Student: The target is ATP synthase subunit E from Gammaproteobacteria: MTAAMHPEGKASVGVQELIEKLRKQGVQNGRTEADKIISDAEAKAAELIKEAQTKADAIVGKAREEADFITKAGKEALQLAERNAILELKDYLLEQFSQQVTAVVSSSMEKEELLQKMILEVAGENNLRGEDNVEVVLPRKVIGVDELRSHPELVKKGPLLEFVTKQAADMLGEGVTFAIDDNTGIGFRLKDKDIEVELDDEAVAAVLLRHLQPRFRALLEGIVK

The starting minibinder is: SSIEDRILIILIKEIIEELREQVKEIEKNMGDDDDEGKLLVPILKIEIESLEELLEELEEEVQ

This is the structural model for those sequences.
């Protein structure tokens, strides 16, 4: 307010204006430098954030790819295990079928009534009536030879043995002989022709299974996929 | 071979009857908890069906 204060001999007034000008310029320069430091720090921070985000995205992306691979591999392994279990089930069922046929044939071939029917069918067939020296082979187990050794008085009471000695021999005519073997079922030997027909449980089961296994397999494939 | 086919026809008929009897026995004795019986019955029925088809083929050939 006092404009009368012009101390010309007092260089302090001109010095104060210079000091004030330098102070304002120093403050402005300091602000400019501070603004640059802040701007550089913000750019560096933005760069670090960008680099961190890029690395995080890569980590997450790789983890997702690995998880997808494991999931797909696990699903494929389960599907393969299911298919293998189904194939093993089919193979098991085919084996059980084959064993069942063999067991039923073996048990049926132990029945004296069935063997009598088979002998009668052969004896009534014209193919054997023209043959000489026919030998009929009978199963030892069914005729009870071991039991007869213990009780020889029972020789006359074996139904198959009685059938063979009295009835089948008359039907087959002269030249028919009988033999006993350890086989199951019956056999026929044409001695003049050196031909042997064997109808034991193993041979019959093999013939039946040759026809039945393809049919059973086809039925299984229709049911179990 | 004609004799063998005729003998096979006799055997197959007997086997079918035996299998049918086995099915009846299993079904008669089968409880709700008989898992083995529930598996065996369908298998035996398939065996019977297969044998019946073979029997028809053999009977036609013998005729």
């Amino acid at each position: 307010m006092t404009a009368a204060m012009h101390p010309e001999g007092k260089a302090s007034v001109g010095v104060q204006e210079l000091i004030e000008k330098l102070r304002k310029q120093g403050v402005q320069n300091g602000r400019t430098e501070a603004d640059k430091i802040i701007s550089d720090a913000e750019a560096k921070a933005a760069e670090l954030i960008k680099e961190a985000q890029t690395k995080a995205d890569a980590i997450v992306g790789k983890a997702r790819e690995e998880a997808d691979f494991i999931t797909k591999a696990g699903k494929e392994a389960l599907q393969l295990a299911e298919r293998n279990a189904i194939l093993e089930l089919k193979d098991y069922l085919l084996e059980q079928f084959s064993q069942q046929v063999t067991a039923v044939v073996s048990s049926s071939m132990e029945k004296e009534e069935l063997l009598q029917k088979m002998i009668l069918e052969v004896a009534g067939e014209n193919n054997l009536r023209g043959e000489d020296n026919v030998e009929v082979v009978l199963p030892r187990k069914v005729i009870g030879v071991d039991e007869l050794r213990s009780h020889p008085e029972l020789v006359k009471k074996g139904p198959l043995l009685e059938f063979v000695t009295k009835q089948a021999a008359d039907m087959l005519g002269e030249g028919v002989t009988f033999a006993i073997d350890d086989n199951t079922g019956i056999g026929f030997r044409l001695k003049d022709k050196d031909i042997e027909v064997e109808l034991d449980d193993e041979a019959v089961a093999a013939v039946l299974l040759r026809h039945l296994q393809p049919r059973f397999r086809a039925l299984l494939e229709g049911i179990v996929k | 071979s004609s004799i063998e086919d005729r003998i096979l026809i006799i055997l197959i008929k007997e086997i079918i009857e035996e299998l049918r009897e086995q099915v009846k026995e299993i079904e008669k004795n089968m409880g709700d908890d008989d898992d083995e019986g529930k598996l065996l019955v369908p298998i035996l029925k398939i065996e019977i069906e297969s044998l019946e088809e073979l029997l028809e083929e053999l009977e036609e050939e013998v005729q």

Tutor: All the structures and binding outcomes here are computational estimates, and none has been measured.

Student: How is predicted binding affected by L44->N?

Tutor: It isn't, really. L44, in the binder's second helix, rests against the target's Q100, and asparagine hydrogen-bonds to that same residue. One kind of contact seems to stand in for the other, and the starting design remains the best design so far.

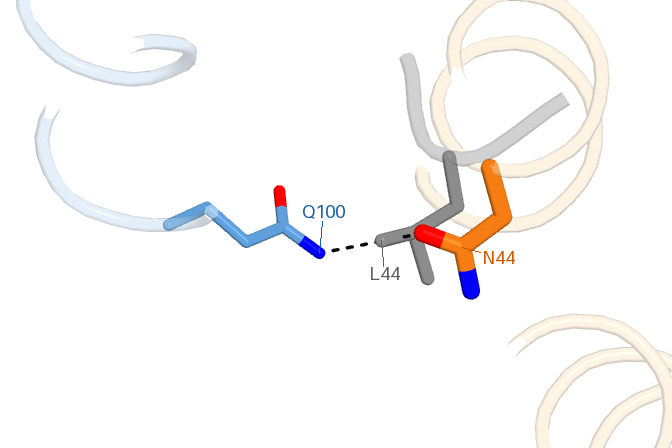
L44->N beside the target's Q100, with the old side chain in gray, the new one in orange and target residues in blue. These views use one predicted model apiece and draw its polar contacts as dashes; a bond that most other predictions lack is treated as absent in the text.

Student: What's the likely effect of E53->L?

Tutor: Likely no real change in binding. E53, also in the second helix, gives up a salt bridge with the target's R215, and leucine only grazes the target's L219. That bridge appears dispensable on its own, but the substitution isn't kept.

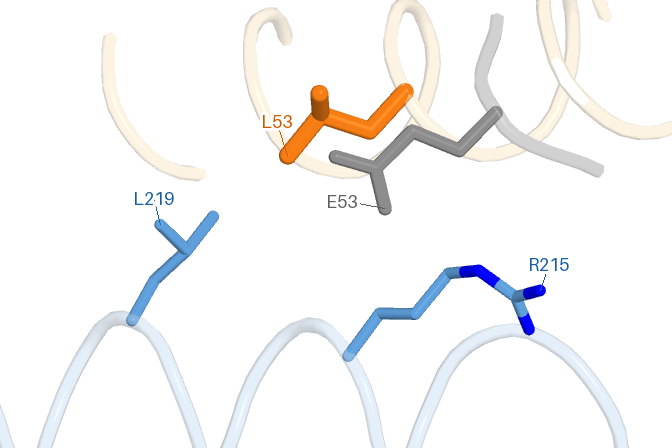
E53->L with the target's R215 and L219.

Student: Give a verdict on L54->M: tighter, looser, or the same?

Tutor: The same, as modelled. L54 lies against the target's H211 and L212. Flexible methionine keeps both and reaches L208, while the binder's L11 loses the target's M109. Either hydrophobic side chain seems to serve, and leucine stays.

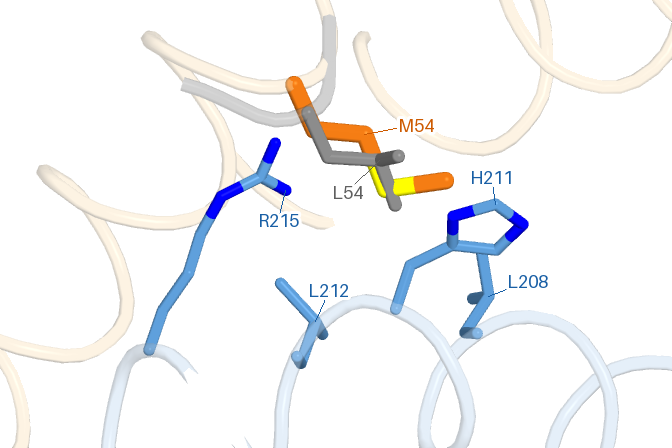
L54->M with the target's L208, H211, L212 and R215.

Student: How does I3->M affect binding?

Tutor: Hardly at all, in the prediction. Near the start of the first helix, I3 touches the target's N127, whereas methionine settles against its V122 and E125. The side chain changes neighbors without an evident advantage, so this candidate is set aside.

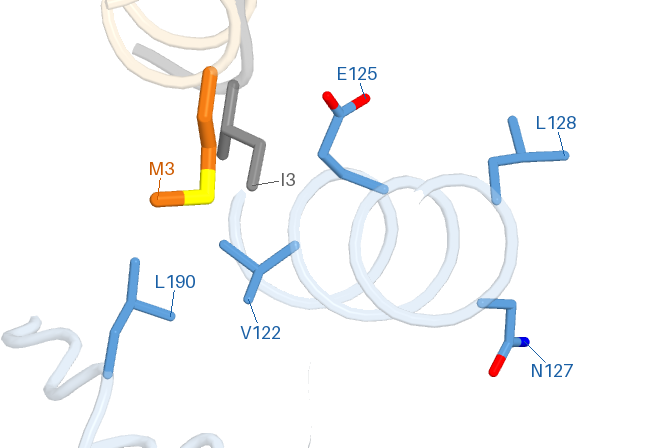
I3->M with the target's V122, E125, N127, L128 and L190.

Student: What should I expect from E18->R?

Tutor: Probably no real change in binding. E18, in the first helix, forms a salt bridge with the target's K111. Arginine puts a positive charge near that lysine, but also leans on the target's V104 and hydrogen-bonds to S107. Those gains may offset the repulsion. E18 is retained.

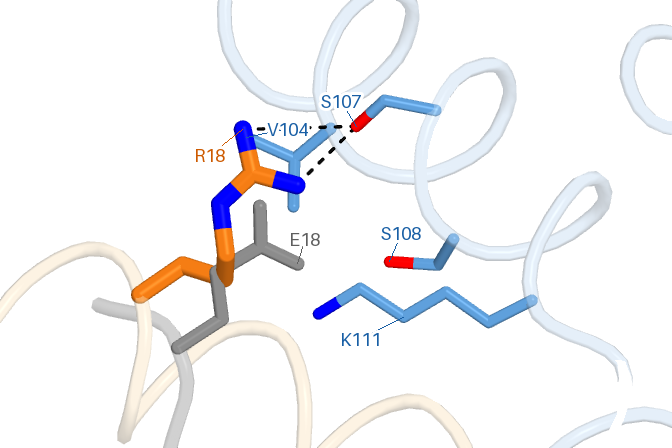
E18->R with the target's V104, S107, S108 and K111.

Student: Is L44->E tighter, looser, or the same?

Tutor: The same, by prediction. Like asparagine, glutamate replaces leucine's nonpolar contact with a hydrogen bond to the target's Q100. Hydrophobic, neutral polar and acidic side chains all fare alike, suggesting a permissive position. The best design so far is still the original.

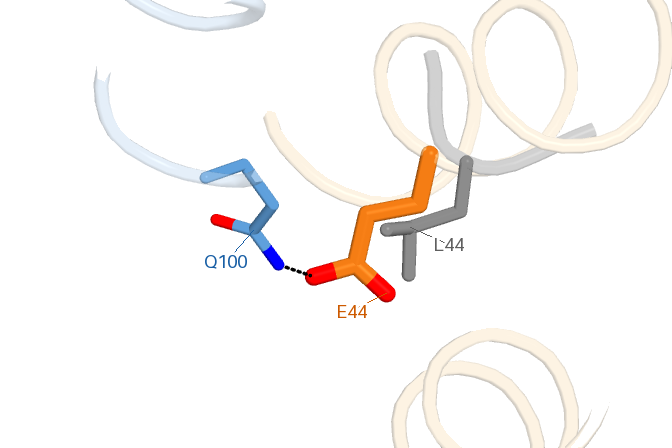
L44->E beside the target's Q100.

Student: How is binding affected by P42->K?

Tutor: Positively, according to the prediction. P42, in the second helix, has no consistent contact with the target. Lysine reaches the target's I223, presumably with the hydrocarbon part of its side chain, and the binder's E47 and E4 pick up the target's F216 and V197, respectively. Removing proline may also steady the helix. This candidate becomes the best design so far.

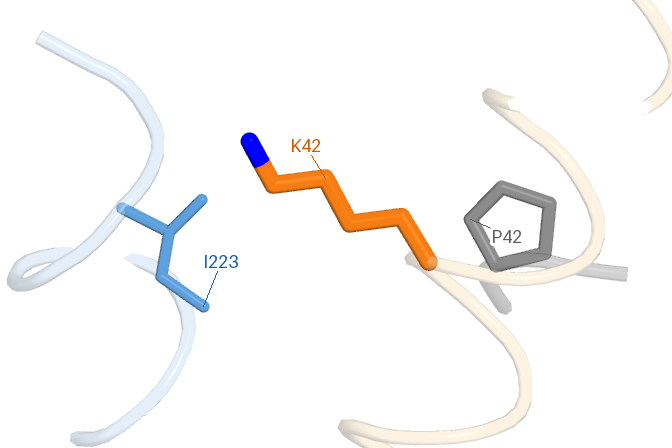
P42->K beside the target's I223.

Student: What's the likely effect of I46->P?

Tutor: Likely a loss in binding. I46, a turn further along, sits against the target's F216, L219 and I223. With proline, those contacts give way to a backbone hydrogen bond to the target's R215, and the binder's E47, E49 and L54 lose hydrophobic partners too. Proline lacks the amide hydrogen a helix needs, so it may distort this stretch. It isn't carried forward.

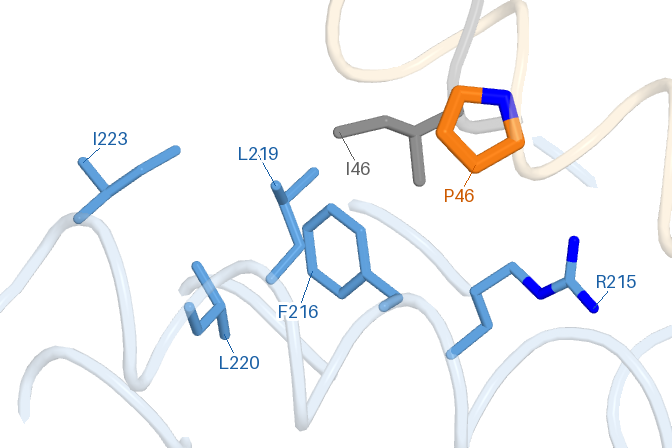
I46->P with the target's R215, F216, L219, L220 and I223.

Student: Your verdict on I3->K: tighter, looser, or the same?

Tutor: Looser, as computed. In the best design so far, I3 rests on the target's F188. Lysine leaves that ring to hydrogen-bond with the target's N126 and touch D132, while the binder's E4 loses the target's V197. Since methionine was tolerated, I infer that this position prefers a nonpolar side chain. Isoleucine stays.

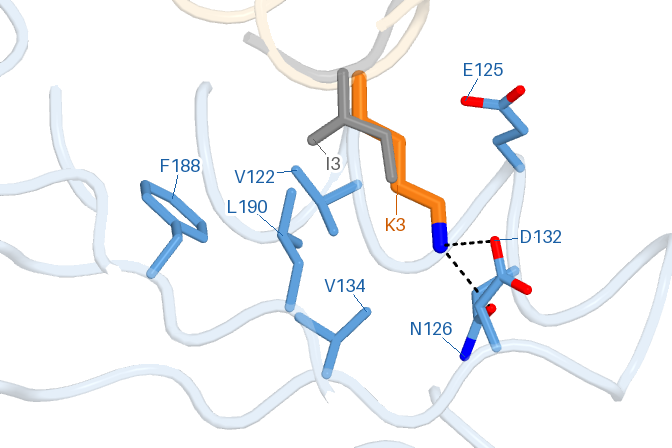
I3->K with the target's V122, E125, N126, D132, V134, F188 and L190.

Student: How does I46->A affect predicted binding?

Tutor: Positively. Alanine gives up the target's I223 but still meets F216 and L219, so added contacts aren't the explanation. Its small methyl group may fit more comfortably, and unlike proline it strongly favors a helix. The best design so far now carries P42->K + I46->A.

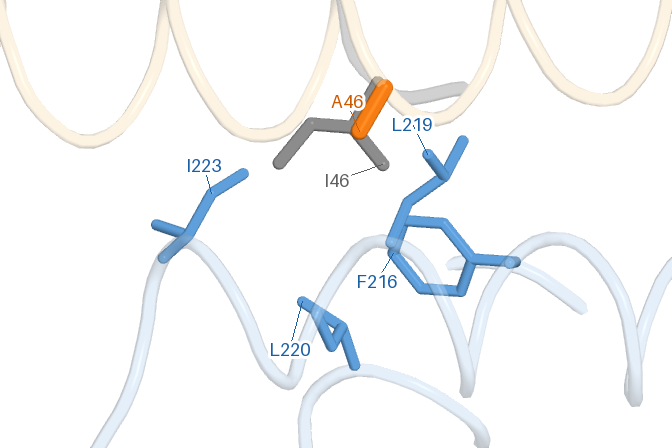
I46->A with the target's F216, L219, L220 and I223.

Student: What is E49->M likely to do?

Tutor: Likely little to binding. E49, in the second helix, already lies alongside the target's L219, and methionine does just the same. A greasier side chain finds no new partner here, and E49 stays.

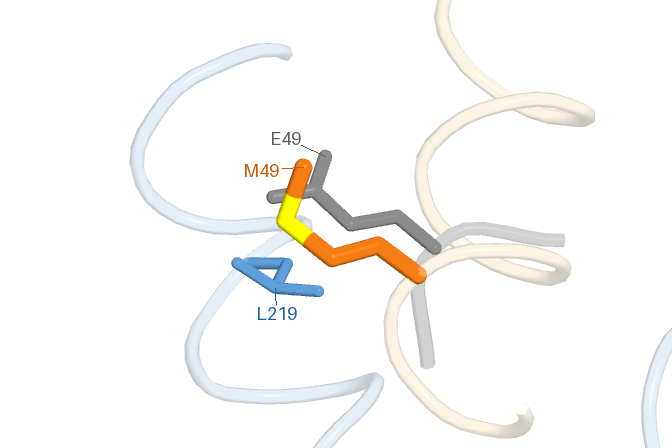
E49->M beside the target's L219.

Student: Tighter, looser, or the same with E47->Q?

Tutor: The same, in the model. E47 lies against the target's F97 and F216, and the similarly shaped glutamine keeps both. Shape may matter more than charge beside these rings. The binder's L19 also reaches the target's Q100, but the substitution isn't adopted.

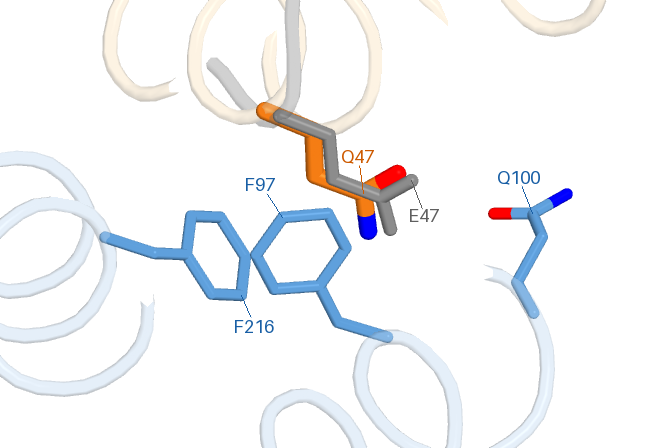
E47->Q with the target's F97, Q100 and F216.

Student: How is binding affected by A46->V?

Tutor: Negatively, and the predicted loss is large. Valine touches the target's F216 and L219 as alanine does, but the binder's S50 loses F216. Like isoleucine, valine branches next to the backbone, which could crowd the site and suit the helix less well. The contacts don't fully explain so steep a drop. A46 stays.

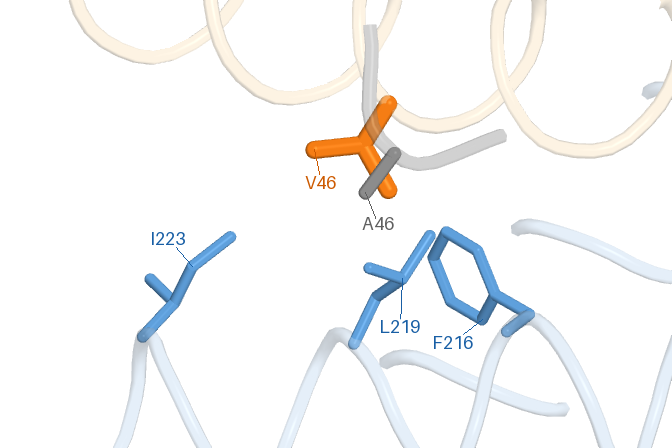
A46->V with the target's F216, L219 and I223.

Student: What's the likely effect of Q22->L?

Tutor: Likely a large loss in binding. Q22, in the first helix, only brushes the target's Q100 at this stage, though it hydrogen-bonds to it in the starting design. Leucine can't make that bond and finds no lasting contact, and the binder's R6 loses the target's E121. A polar group may matter here, but such modest changes leave the size of the loss unexplained. Q22 is kept.

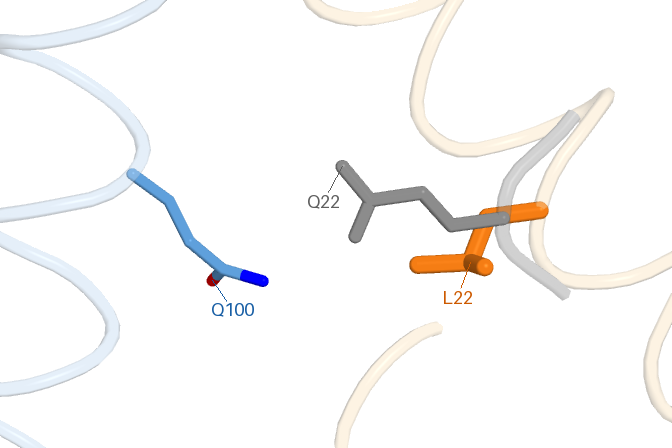
Q22->L near the target's Q100.

Student: Give a verdict on S50->W: tighter, looser, or the same?

Tutor: The same, going by the prediction. S50, in the second helix, touches the target's R215 and F216 and hydrogen-bonds to the backbone of F216. Tryptophan extends the contact to the target's L212 and L219, with a backbone hydrogen bond to H211 instead. Contacts shift elsewhere too: the binder's A46 loses F216, and its I43 loses the target's L93. Gains and losses may cancel, and serine stays.

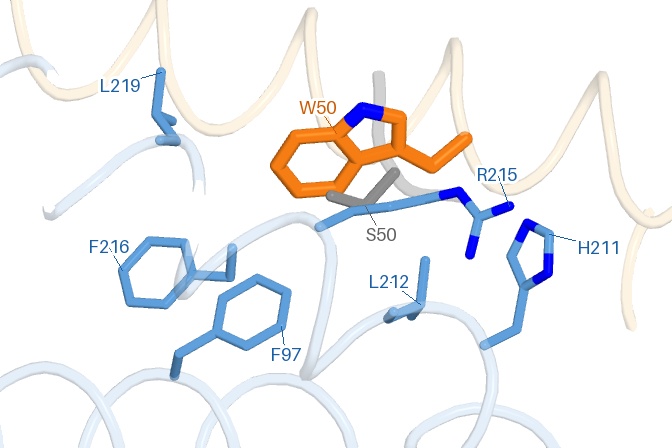
S50->W with the target's F97, H211, L212, R215, F216 and L219.

Student: How does R6->I affect binding?

Tutor: Positively, as modelled. R6, in the first helix, touches the target's E121, but its original salt bridge with E125 is absent from the best design so far. Isoleucine nestles against E121, V122 and E125, probably using the valine and the nonpolar stems of the glutamates. The binder's I3 and I15 also gain the target's V197 and V101, respectively. This candidate becomes the best design so far.

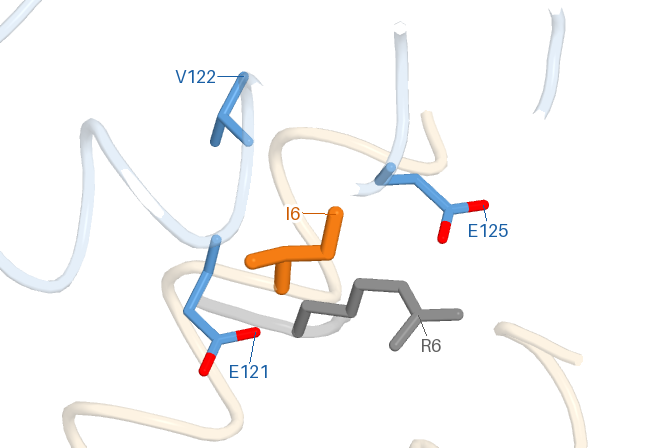
R6->I with the target's E121, V122 and E125.

Student: What should I expect from S2->R?

Tutor: Likely no real change in binding. S2, at the tip of the first helix, skims the target's R129, while arginine hydrogen-bonds to its N127. A bond at the fringe may add little because water competes for it. The substitution isn't kept.

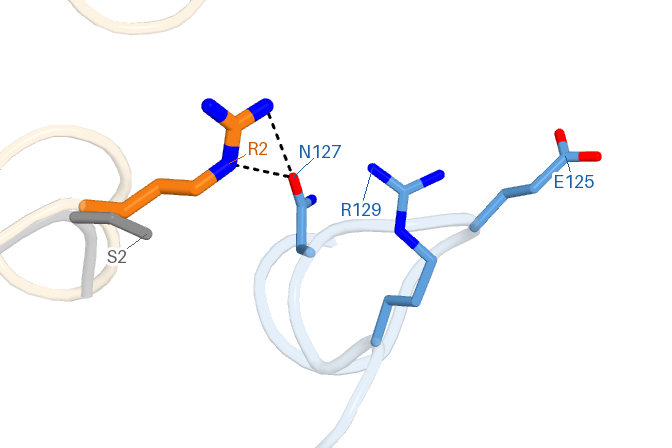
S2->R with the target's E125, N127 and R129.

Student: Which design comes out best overall?

Tutor: The one with R6->I + P42->K + I46->A, which is predicted to bind far better than the start, with a confidently modelled interface. Its sequence is: SSIEDIILIILIKEIIEELREQVKEIEKNMGDDDDEGKLLVKILKAEIESLEELLEELEEEVQ

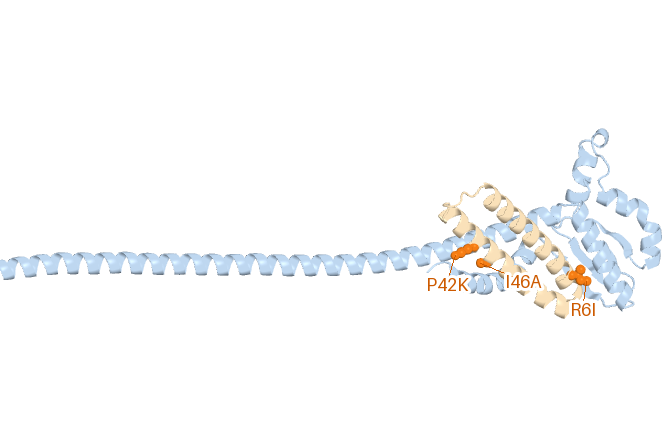
The final complex, with the target in pale blue, the binder in pale orange and the side chains that differ from the start as orange spheres.

Student: So what does this target want from a binder?

Tutor: The predictions favor two helices presenting largely hydrophobic faces. On the binder's first helix, I3, I6, I7, I10 and L11 cover the target's surface around M118, V122, F188 and L199, while L8 and I12 meet its L208, and I15 its V101 and V104. Of these, only positions 3 and 6 are varied, and both favor nonpolar side chains. Binder position 22 favors glutamine, facing the target's Q100.

On the second helix, the predictions favor lysine over proline at 42, beside the target's I223, and small, helix-friendly alanine at 46, against its F216 and L219. The binder's I43, E47, S50, L51 and L54 cover the patch around the target's L93, F97, L212 and F216, with E53 and E57 pairing with its R215. Binder positions 2, 18, 44, 47, 49, 50, 53 and 54 tolerate the substitutions tried, without a clear gain.

The predictions disfavor lysine at binder position 3, leucine at 22, and proline or branched side chains, especially valine, at 46.